# Reading a minibinder's interface with YajD

The target is the putative HNH nuclease YajD from Shewanella, or possibly one domain of it: MYVATYRGEGRRTKHYKSEKAALKSIRSWLKKHSQQGYSVGLMGPDISPTEYHEWEVIPFDEPKILSFYNSKKWNDLKAEAFERYGNKCACCGRSPEHNVIMHVDHIKPRSKHPELELDINNLQILCEHCNTGKSDKFETDWRT

The starting design is a minibinder of 76 residues: NNYARTLMVVGFRKGKMPPNVMVILRNGFYYMIAEKEKPGFETFKFKTKKQVMKKAKSTIKKILKRGYTITFTYEQ

In silico complex, binder last:
């Protein structure tokens, strides 16, 4: 059991089953109240008791991959990739008229080439099947 | 064996002041953690459960004497 003491206008105690759940809640609350000088004390069985004053120092456990794929920058770039390369699989030539889902693939995967993650020249259009087959195992450019 | 578990929590209230006392077992040692009236914590380390529970009972009595009421209890 983890116990958090929220020190705002009043003081409020919350209980958590995990450190992850506690830190997520504490971070969100401090961010919402960042201009008000509030703090949160956290204690638990496997941590040093800590007073948090700033949301920025709290670990953020959101998967970076999900954050990237949900970003406005990525969604805007996907739209540009479909406009530039067309809505047709670079590998097999299928399109939505063949009842397949289309993906924007990183030719050089983000895991190995994070500097190219927003480079349109590193993007190609693949159907769901060809995209799954490529995964992060290949860096094949099928555009021509 | 690297494991830790919360053995007891006692939560208190007096107006807007909600201090908490926690007793834990961590890697073969017993700890009592108490919130201070100002932001901060006091941690006490003991070799035995009997020792930590004696310290916890004394600490709880002192908090109650200051006019706090118990609002939450947890025991494992």
């Amino acid at each position: 059991m983890y116990v958090a003491t929220y020190r705002g206008e009043g003081r409020r105690t919350k209980h958590y089953k995990s450190e992850k759940a506690a830190l997520k809640s504490i971070r969100s609350w401090l961010k919402k109240h960042s201009q008000q000088g509030y703090s949160v004390g956290l204690m638990g069985p496997d941590i040093s008791p800590t007073e948090y004053h700033e949301w920025e120092v709290i670990p953020f456990d959101e998967p970076k991959i999900l954050s990237f794929y949900n970003s406005k920058k990525w969604n805007d770039l996907k739209a540009e990739a479909f406009e530039r390369y067309g809505n047709k699989c670079a590998c097999c030539g299928r399109s939505p008229e063949h009842n397949v889902i289309m993906h924007v693939d990183h030719i050089k995967p983000r895991s190995k080439h994070p500097e190219l993650e927003l480079d349109i020249n590193n993007l190609q259009i693949l159907c769901e099947h060809c995209n799954t087959g490529k995964s992060d195992k290949f860096e094949t450019d099928w555009r021509t | 064996n690297n494991y830790a578990r919360t053995l007891m929590v006692v939560g208190f209230r007096k107006g807007k002041m909600p201090p908490n006392v926690m007793v834990i077992l961590r890697n073969g040692f017993y700890y009592m953690i108490a919130e201070k009236e100002k932001p901060g914590f006091e941690t006490f380390k003991f070799k035995t459960k009997k020792q930590v529970m004696k310290k916890a009972k004394s600490t709880i009595k002192k908090i109650l004497k200051r006019g706090y009421t118990i609002t939450f209890t947890y025991e494992q």

The site spans several target strands, carrying Val3, Thr5, Arg7, Arg11, His15, Met43 and Glu51, along with Met1 and the loop around Pro45. It mixes nonpolar patches with charged and hydrogen-bonding groups. All structures and outcomes here are computed, and none has been confirmed by experiment.

Each round alters the parent sequence, meaning the best design so far, and is compared with it. Target residues are marked as such; all others belong to the binder.

## Around the target's Pro45 loop and Arg7

Round 1 changes isoleucine 24 to valine and proline 39 to glutamate. Ile24, on strand 2, rests against target Pro45, while the loop residue Pro39 meets target Arg7 and Glu51. The modelled interface deteriorates sharply, and no reliable binding arrangement emerges. Valine may reach too short, or glutamate may repel target Glu51, but their effects cannot be separated.

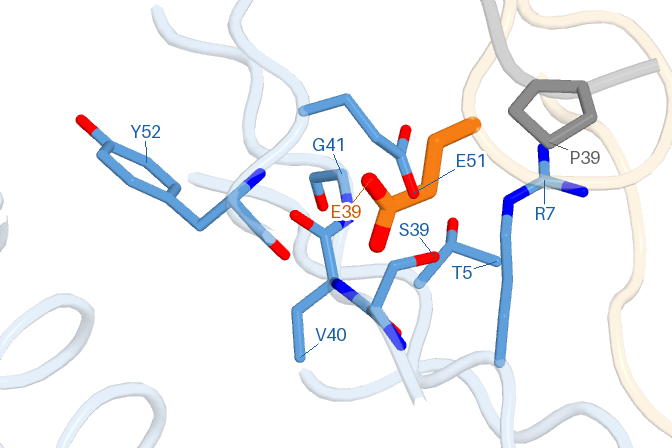
Proline 39 to glutamate, overlaid on the parent's pose near target Arg7 and Glu51, with the old side chain gray, the new one orange and target residues blue. Each close-up shows one of several predicted models, with close polar atoms joined by dashes; the text follows the consensus of the predictions, so the two can differ.

Round 2 changes alanine 4 to methionine on strand 1, where the alanine's methyl group touches target Pro45 and Asp46. The variant is less likely to bind, by the model. Met4 keeps target Asp46 but loses the proline, suggesting that a long side chain fits this spot less neatly.

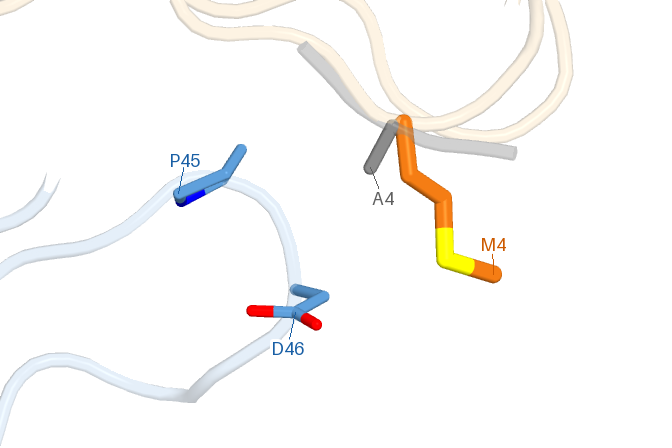
Alanine 4 to methionine, beside target Pro45 and Asp46.

Round 3 takes methionine 22 to serine. From strand 2, Met22 lies against target Val3, Met43 and Gly44. A much weaker binder is expected, and the model cannot place it with confidence. Small, polar serine probably leaves uncovered a nonpolar patch that flexible methionine can fill.

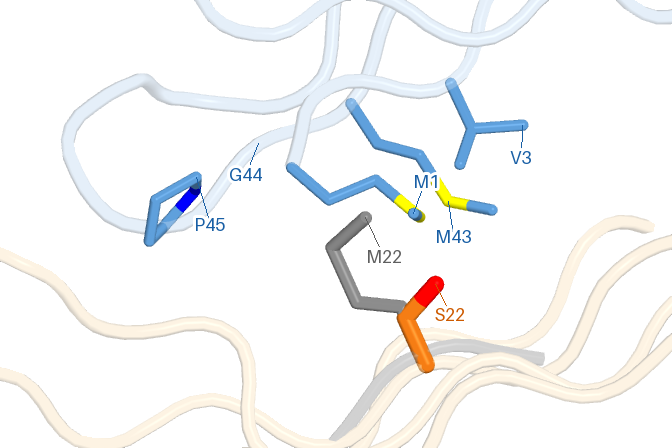
Methionine 22 to serine, overlaid on the parent's pose near target Val3, Met43 and Gly44.

Round 4 changes proline 39 to histidine, at the loop position touching target Arg7 and Glu51. By the model, binding becomes far less likely, with no dependable pose. Proline's compact ring may hold the loop in a shape that neither histidine nor the glutamate of round 1 maintains.

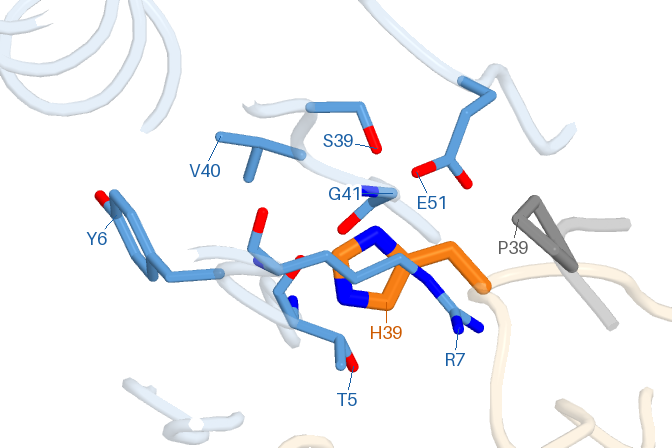
Proline 39 to histidine, overlaid on the parent's pose near target Thr5, Arg7 and Glu51.

## Beside target His15 and Met1

Round 5 changes glycine 11 to serine on strand 1, where the glycine makes no consistent contact with the target. The modelled interface improves, and Ser11 enters the parent sequence. It forms a hydrogen bond to target His15, a likely source of the gain. This apparently outweighs shifts elsewhere: Asn20 loses its hydrogen bond to target Thr13, Phe72 leaves target Met1, and Glu35 comes near the similarly charged target Glu51.

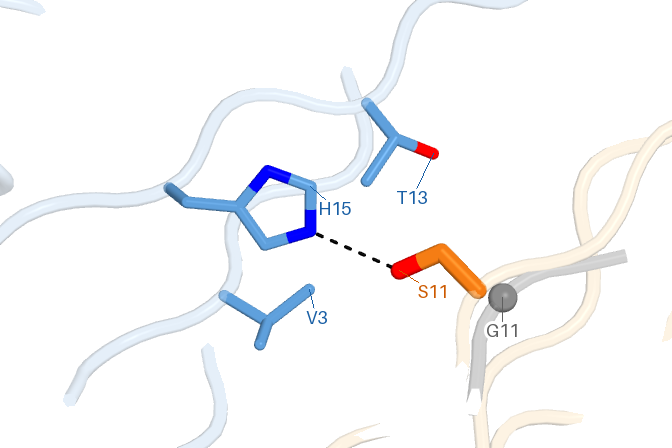
Glycine 11 to serine, with target Val3, Thr13 and His15.

Round 6 makes two replacements on strand 5, phenylalanine 72 to leucine and tyrosine 74 to isoleucine. The rings lie against target His15 and Met1, respectively. This variant is expected to be a weaker binder. Both new side chains keep those partners, Asn20 regains its bond to target Thr13, and Glu35 no longer sits near target Glu51. The contacts therefore do not explain the decline, though broad aromatic rings may cover this surface better.

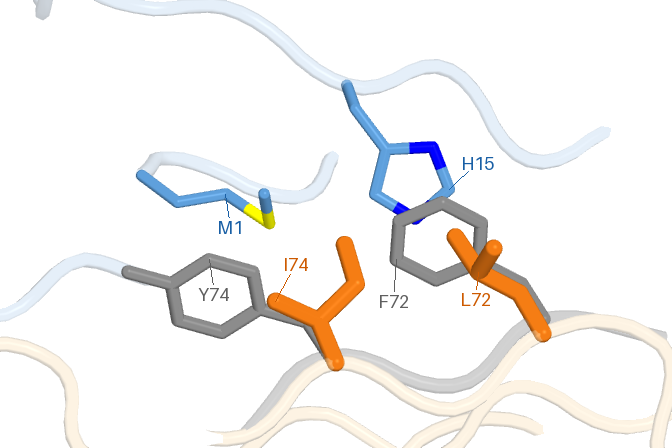
Phenylalanine 72 to leucine and tyrosine 74 to isoleucine, with the old binder overlaid on the new pose near target Met1 and His15.

## The target's arginines and the loop from Pro45 to Pro49

Round 7 changes lysine 36 to glutamate. Lys36 sits in a loop and hydrogen-bonds through its backbone to target Arg7. The modelled interface deteriorates greatly, leaving no trustworthy placement. Glutamate has the same backbone groups, so that bond alone cannot account for this. A negative charge between Glu35 and Glu37 may instead disturb the loop.

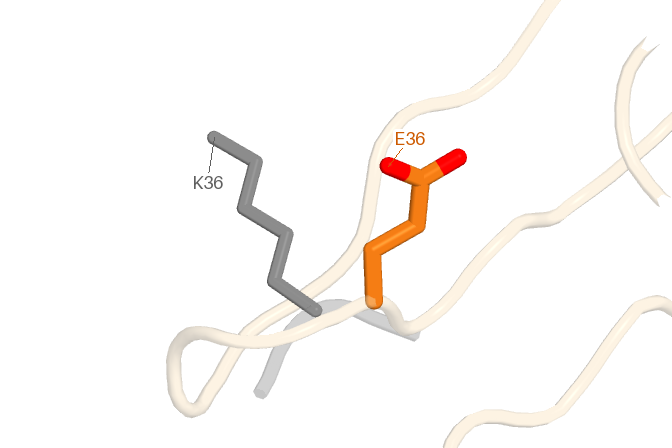
Lysine 36 to glutamate, overlaid on the parent's pose, with no target residue close enough to draw.

Round 8 pairs glutamate 35 to proline with threonine 43 to glycine. Glu35, on strand 3, hydrogen-bonds to target Thr5, touches target Met43 and forms a salt bridge with target Arg7, although target Glu51 is close. Thr43, on strand 4, only grazes target Pro49. The pair is far less likely to bind, by the model, which finds no convincing complex. Proline removes the carboxylate, and both proline and glycine tend to destabilize strands, so either could be responsible.

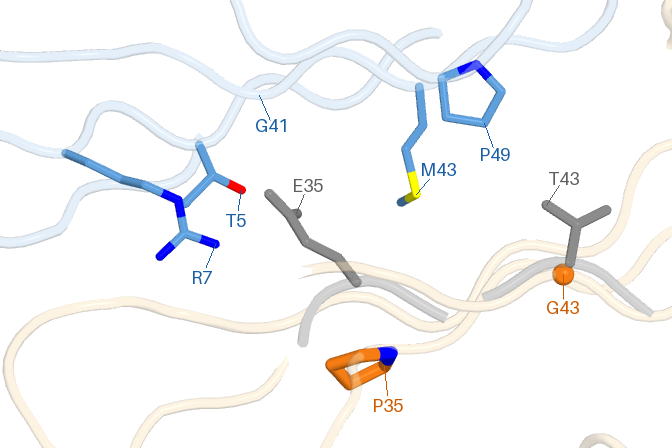
Glutamate 35 to proline and threonine 43 to glycine, overlaid on the parent's pose near target Thr5, Arg7, Met43 and Pro49.

Round 9 changes alanine 4 to arginine, where the alanine tucks against target Pro45 and Asp46. The prediction is a much weaker binder. Arg4 touches target Asp46 without forming a salt bridge and, like methionine, loses target Pro45. Both results suggest that small size matters here, even beside an opposite charge.

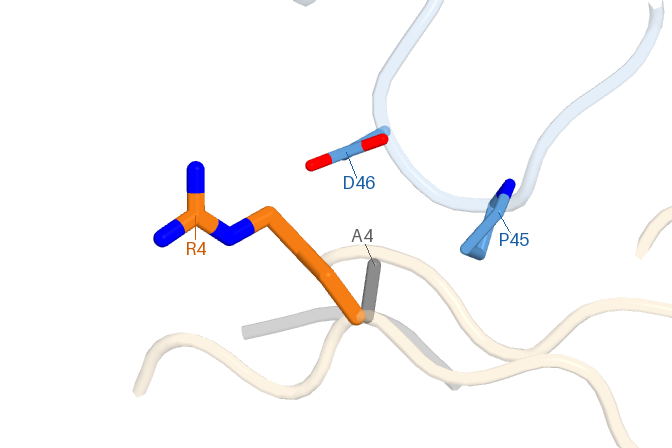
Alanine 4 to arginine, beside target Pro45 and Asp46.

Round 10 takes proline 18 to alanine on strand 2, where the ring leans on target Arg11. The model rates this variant more likely to bind, and Ala18 is carried forward. Alanine keeps the contact, while Arg13 and the backbone of Lys16 gain hydrogen bonds to the backbone of target Arg11. Lys16 also meets target Gly10, and Glu35 is no longer close to target Glu51. Removing proline's constraint may let this segment line up with the target strand.

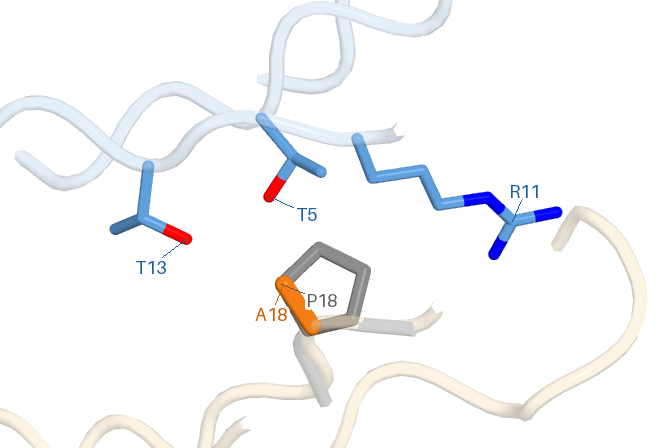
Proline 18 to alanine, with target Thr5, Arg11 and Thr13.

## Along the flanks of the site

Round 11 changes threonine 43 to isoleucine, at the strand 4 position that just brushes target Pro49. The modelled interface deteriorates severely, and the binder's placement becomes uncertain. So faint a contact does not explain the result. Threonine may support the binder's own structure, a role that glycine in round 8 could also have lost.

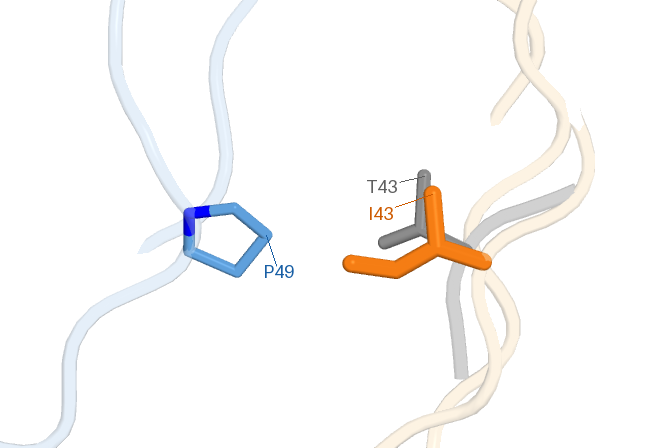
Threonine 43 to isoleucine, overlaid on the parent's pose near target Pro49.

Round 12 changes phenylalanine 72 to isoleucine. In the current parent sequence, the ring reaches both target Met1 and His15. Binding is much less likely, by the model. Ile72 retains only target His15, though Pro39 gains contact with target Glu51. Together with round 6, this suggests a preference for a flat ring, with isoleucine's branch near the backbone perhaps fitting worse than leucine's shape.

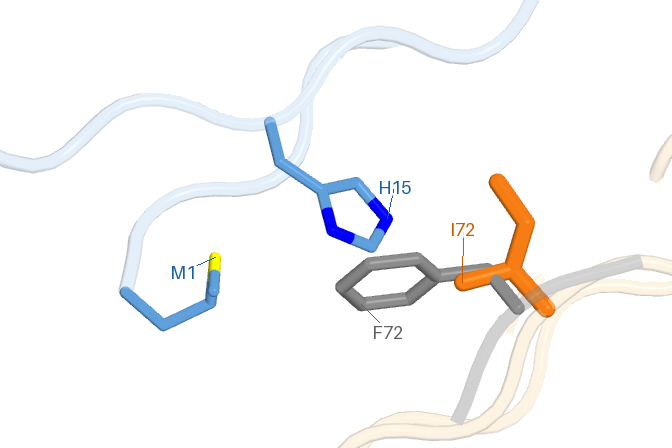
Phenylalanine 72 to isoleucine, with target Met1 and His15.

Round 13 takes isoleucine 24 to tryptophan, at the contact with target Pro45. A far weaker binder is expected. Trp24 touches both target Gly44 and Pro45, but Arg26 loses its hydrogen bond to the backbone of target Ile47, and Phe41 loses target Thr50. The bulky ring probably gains its extra contact by pushing neighboring surfaces apart.

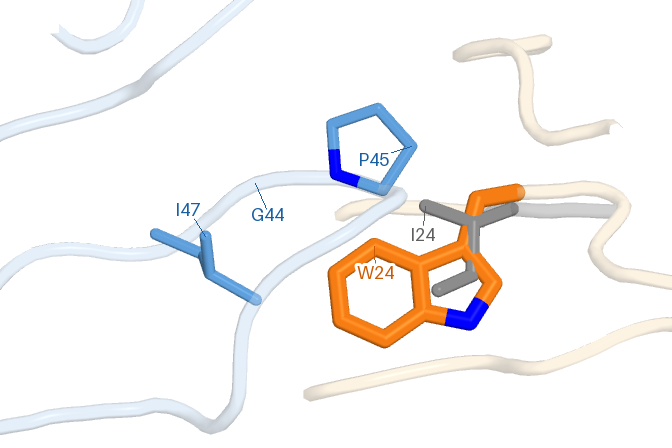
Isoleucine 24 to tryptophan, with target Gly44, Pro45 and Ile47.

## The target surface from Gly41 to Glu51

Round 14 combines glutamate 35 to alanine with phenylalanine 41 to arginine. Glu35 engages target Thr5, Arg7 and Met43, while Phe41, on strand 4, covers target Gly41, Met43, Pro49 and Thr50. The modelled interface deteriorates markedly. Ala35 has no stable partner. Arg41 keeps target Met43 and Pro49 and forms a salt bridge with target Glu51, but lies near the positive target Arg7. Elsewhere, Arg26 loses its bond to target Ile47 and Phe72 leaves target Met1. Lost polar bonds, reduced packing and repulsion could all contribute.

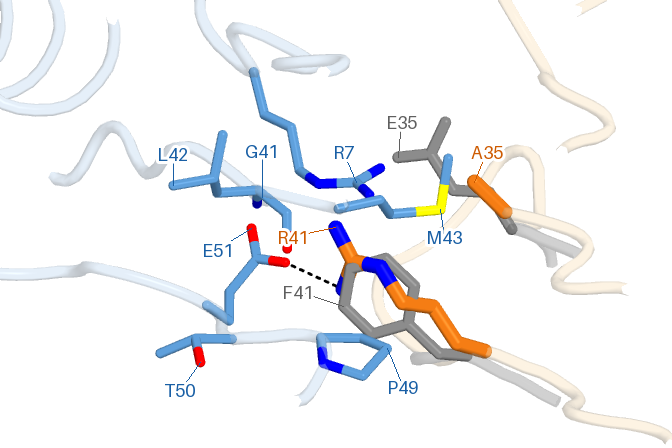
Phenylalanine 41 to arginine and glutamate 35 to alanine, with target Arg7, Met43, Pro49 and Glu51.

Round 15 combines proline 19 to leucine with phenylalanine 41 to tryptophan. Pro19, on strand 2, has no lasting target contact, and Phe41 covers the patch just described. The variant is expected to be a stronger binder, and both replacements join the parent sequence. Leu19 only skims target Arg11, while Trp41 spreads over target Gly41, Pro49, Thr50 and Glu51, giving up target Met43, which Asn20 now touches. Target Arg11 gains a hydrogen bond from the Ala18 backbone and a salt bridge with Glu35, while Lys16 leaves target Gly10. The broader ring, a freer strand 2 backbone, or both may help.

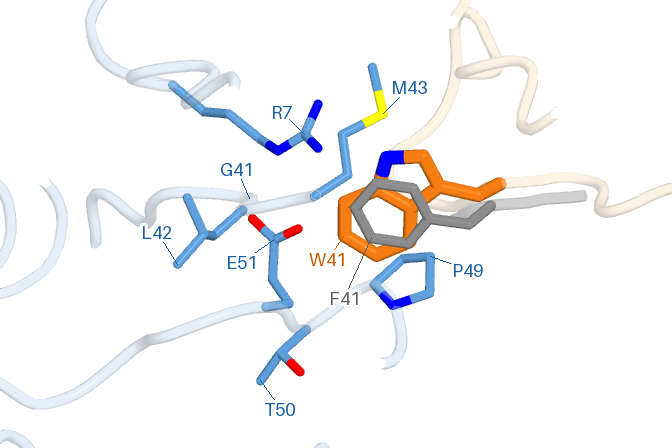
Phenylalanine 41 to tryptophan, with target Gly41, Met43, Pro49, Thr50 and Glu51.

Round 16 changes arginine 26 to valine on strand 2. Arg26 now makes only glancing contact with target Pro45, Asp46 and Ile47. The model finds the variant less likely to bind, so arginine stays. Val26 merely brushes target Pro45. Arginine's reach and its charge near target Asp46 may help, though such light contacts leave the reason uncertain.

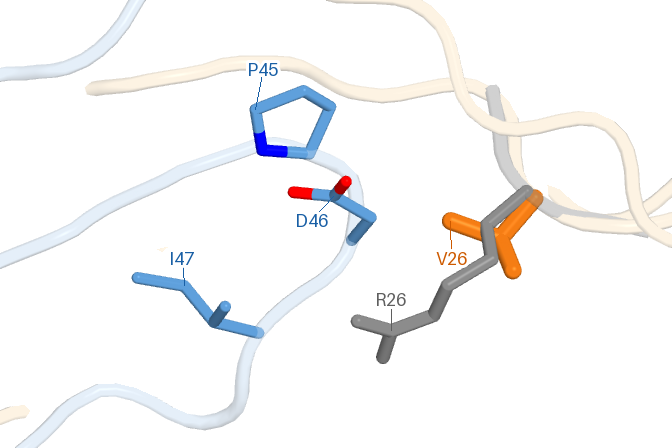
Arginine 26 to valine, with target Pro45, Asp46 and Ile47.

## The interface as a whole

The best design comes from round 15 and differs from the start by Ser11, Ala18, Leu19 and Trp41. By the model, it is far more likely to bind than the starting design.

Its sequence is: NNYARTLMVVSFRKGKMALNVMVILRNGFYYMIAEKEKPGWETFKFKTKKQVMKKAKSTIKKILKRGYTITFTYEQ

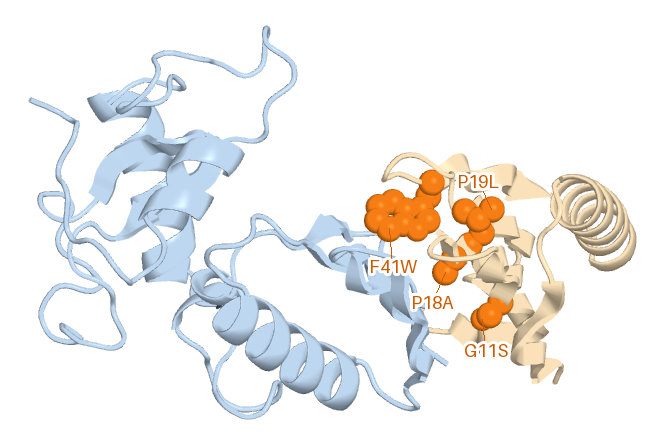
The whole final complex, with the target pale blue, the binder pale orange and side chains that differ from the start shown as orange spheres.

The predictions favor a binder with well-fitted nonpolar side chains: Met22 over target Val3 and Met43, with medium-sized Ile24 and small Ala4 at target Pro45. They also favor aromatic rings at position 41, over target Pro49, and at positions 72 and 74, beside target His15 and Met1. The evidence for positions 41 and 74 comes only from paired replacements.

Among polar contacts, the favored design offers Ser11 to target His15 and acidic Glu35 to target Thr5, Arg7 and Arg11, although Glu35 is never replaced alone. Its backbone also bonds to target Arg11, apparently helped by having no proline at position 18 and perhaps 19.

Proline is preferred at position 39, however, and Arg26, Lys36 and Thr43 are worth keeping despite their limited side-chain contact. The predictions argue against long side chains at 4, a small polar one at 22, great bulk at 24, negative charge at 36 and loss of the ring at 72.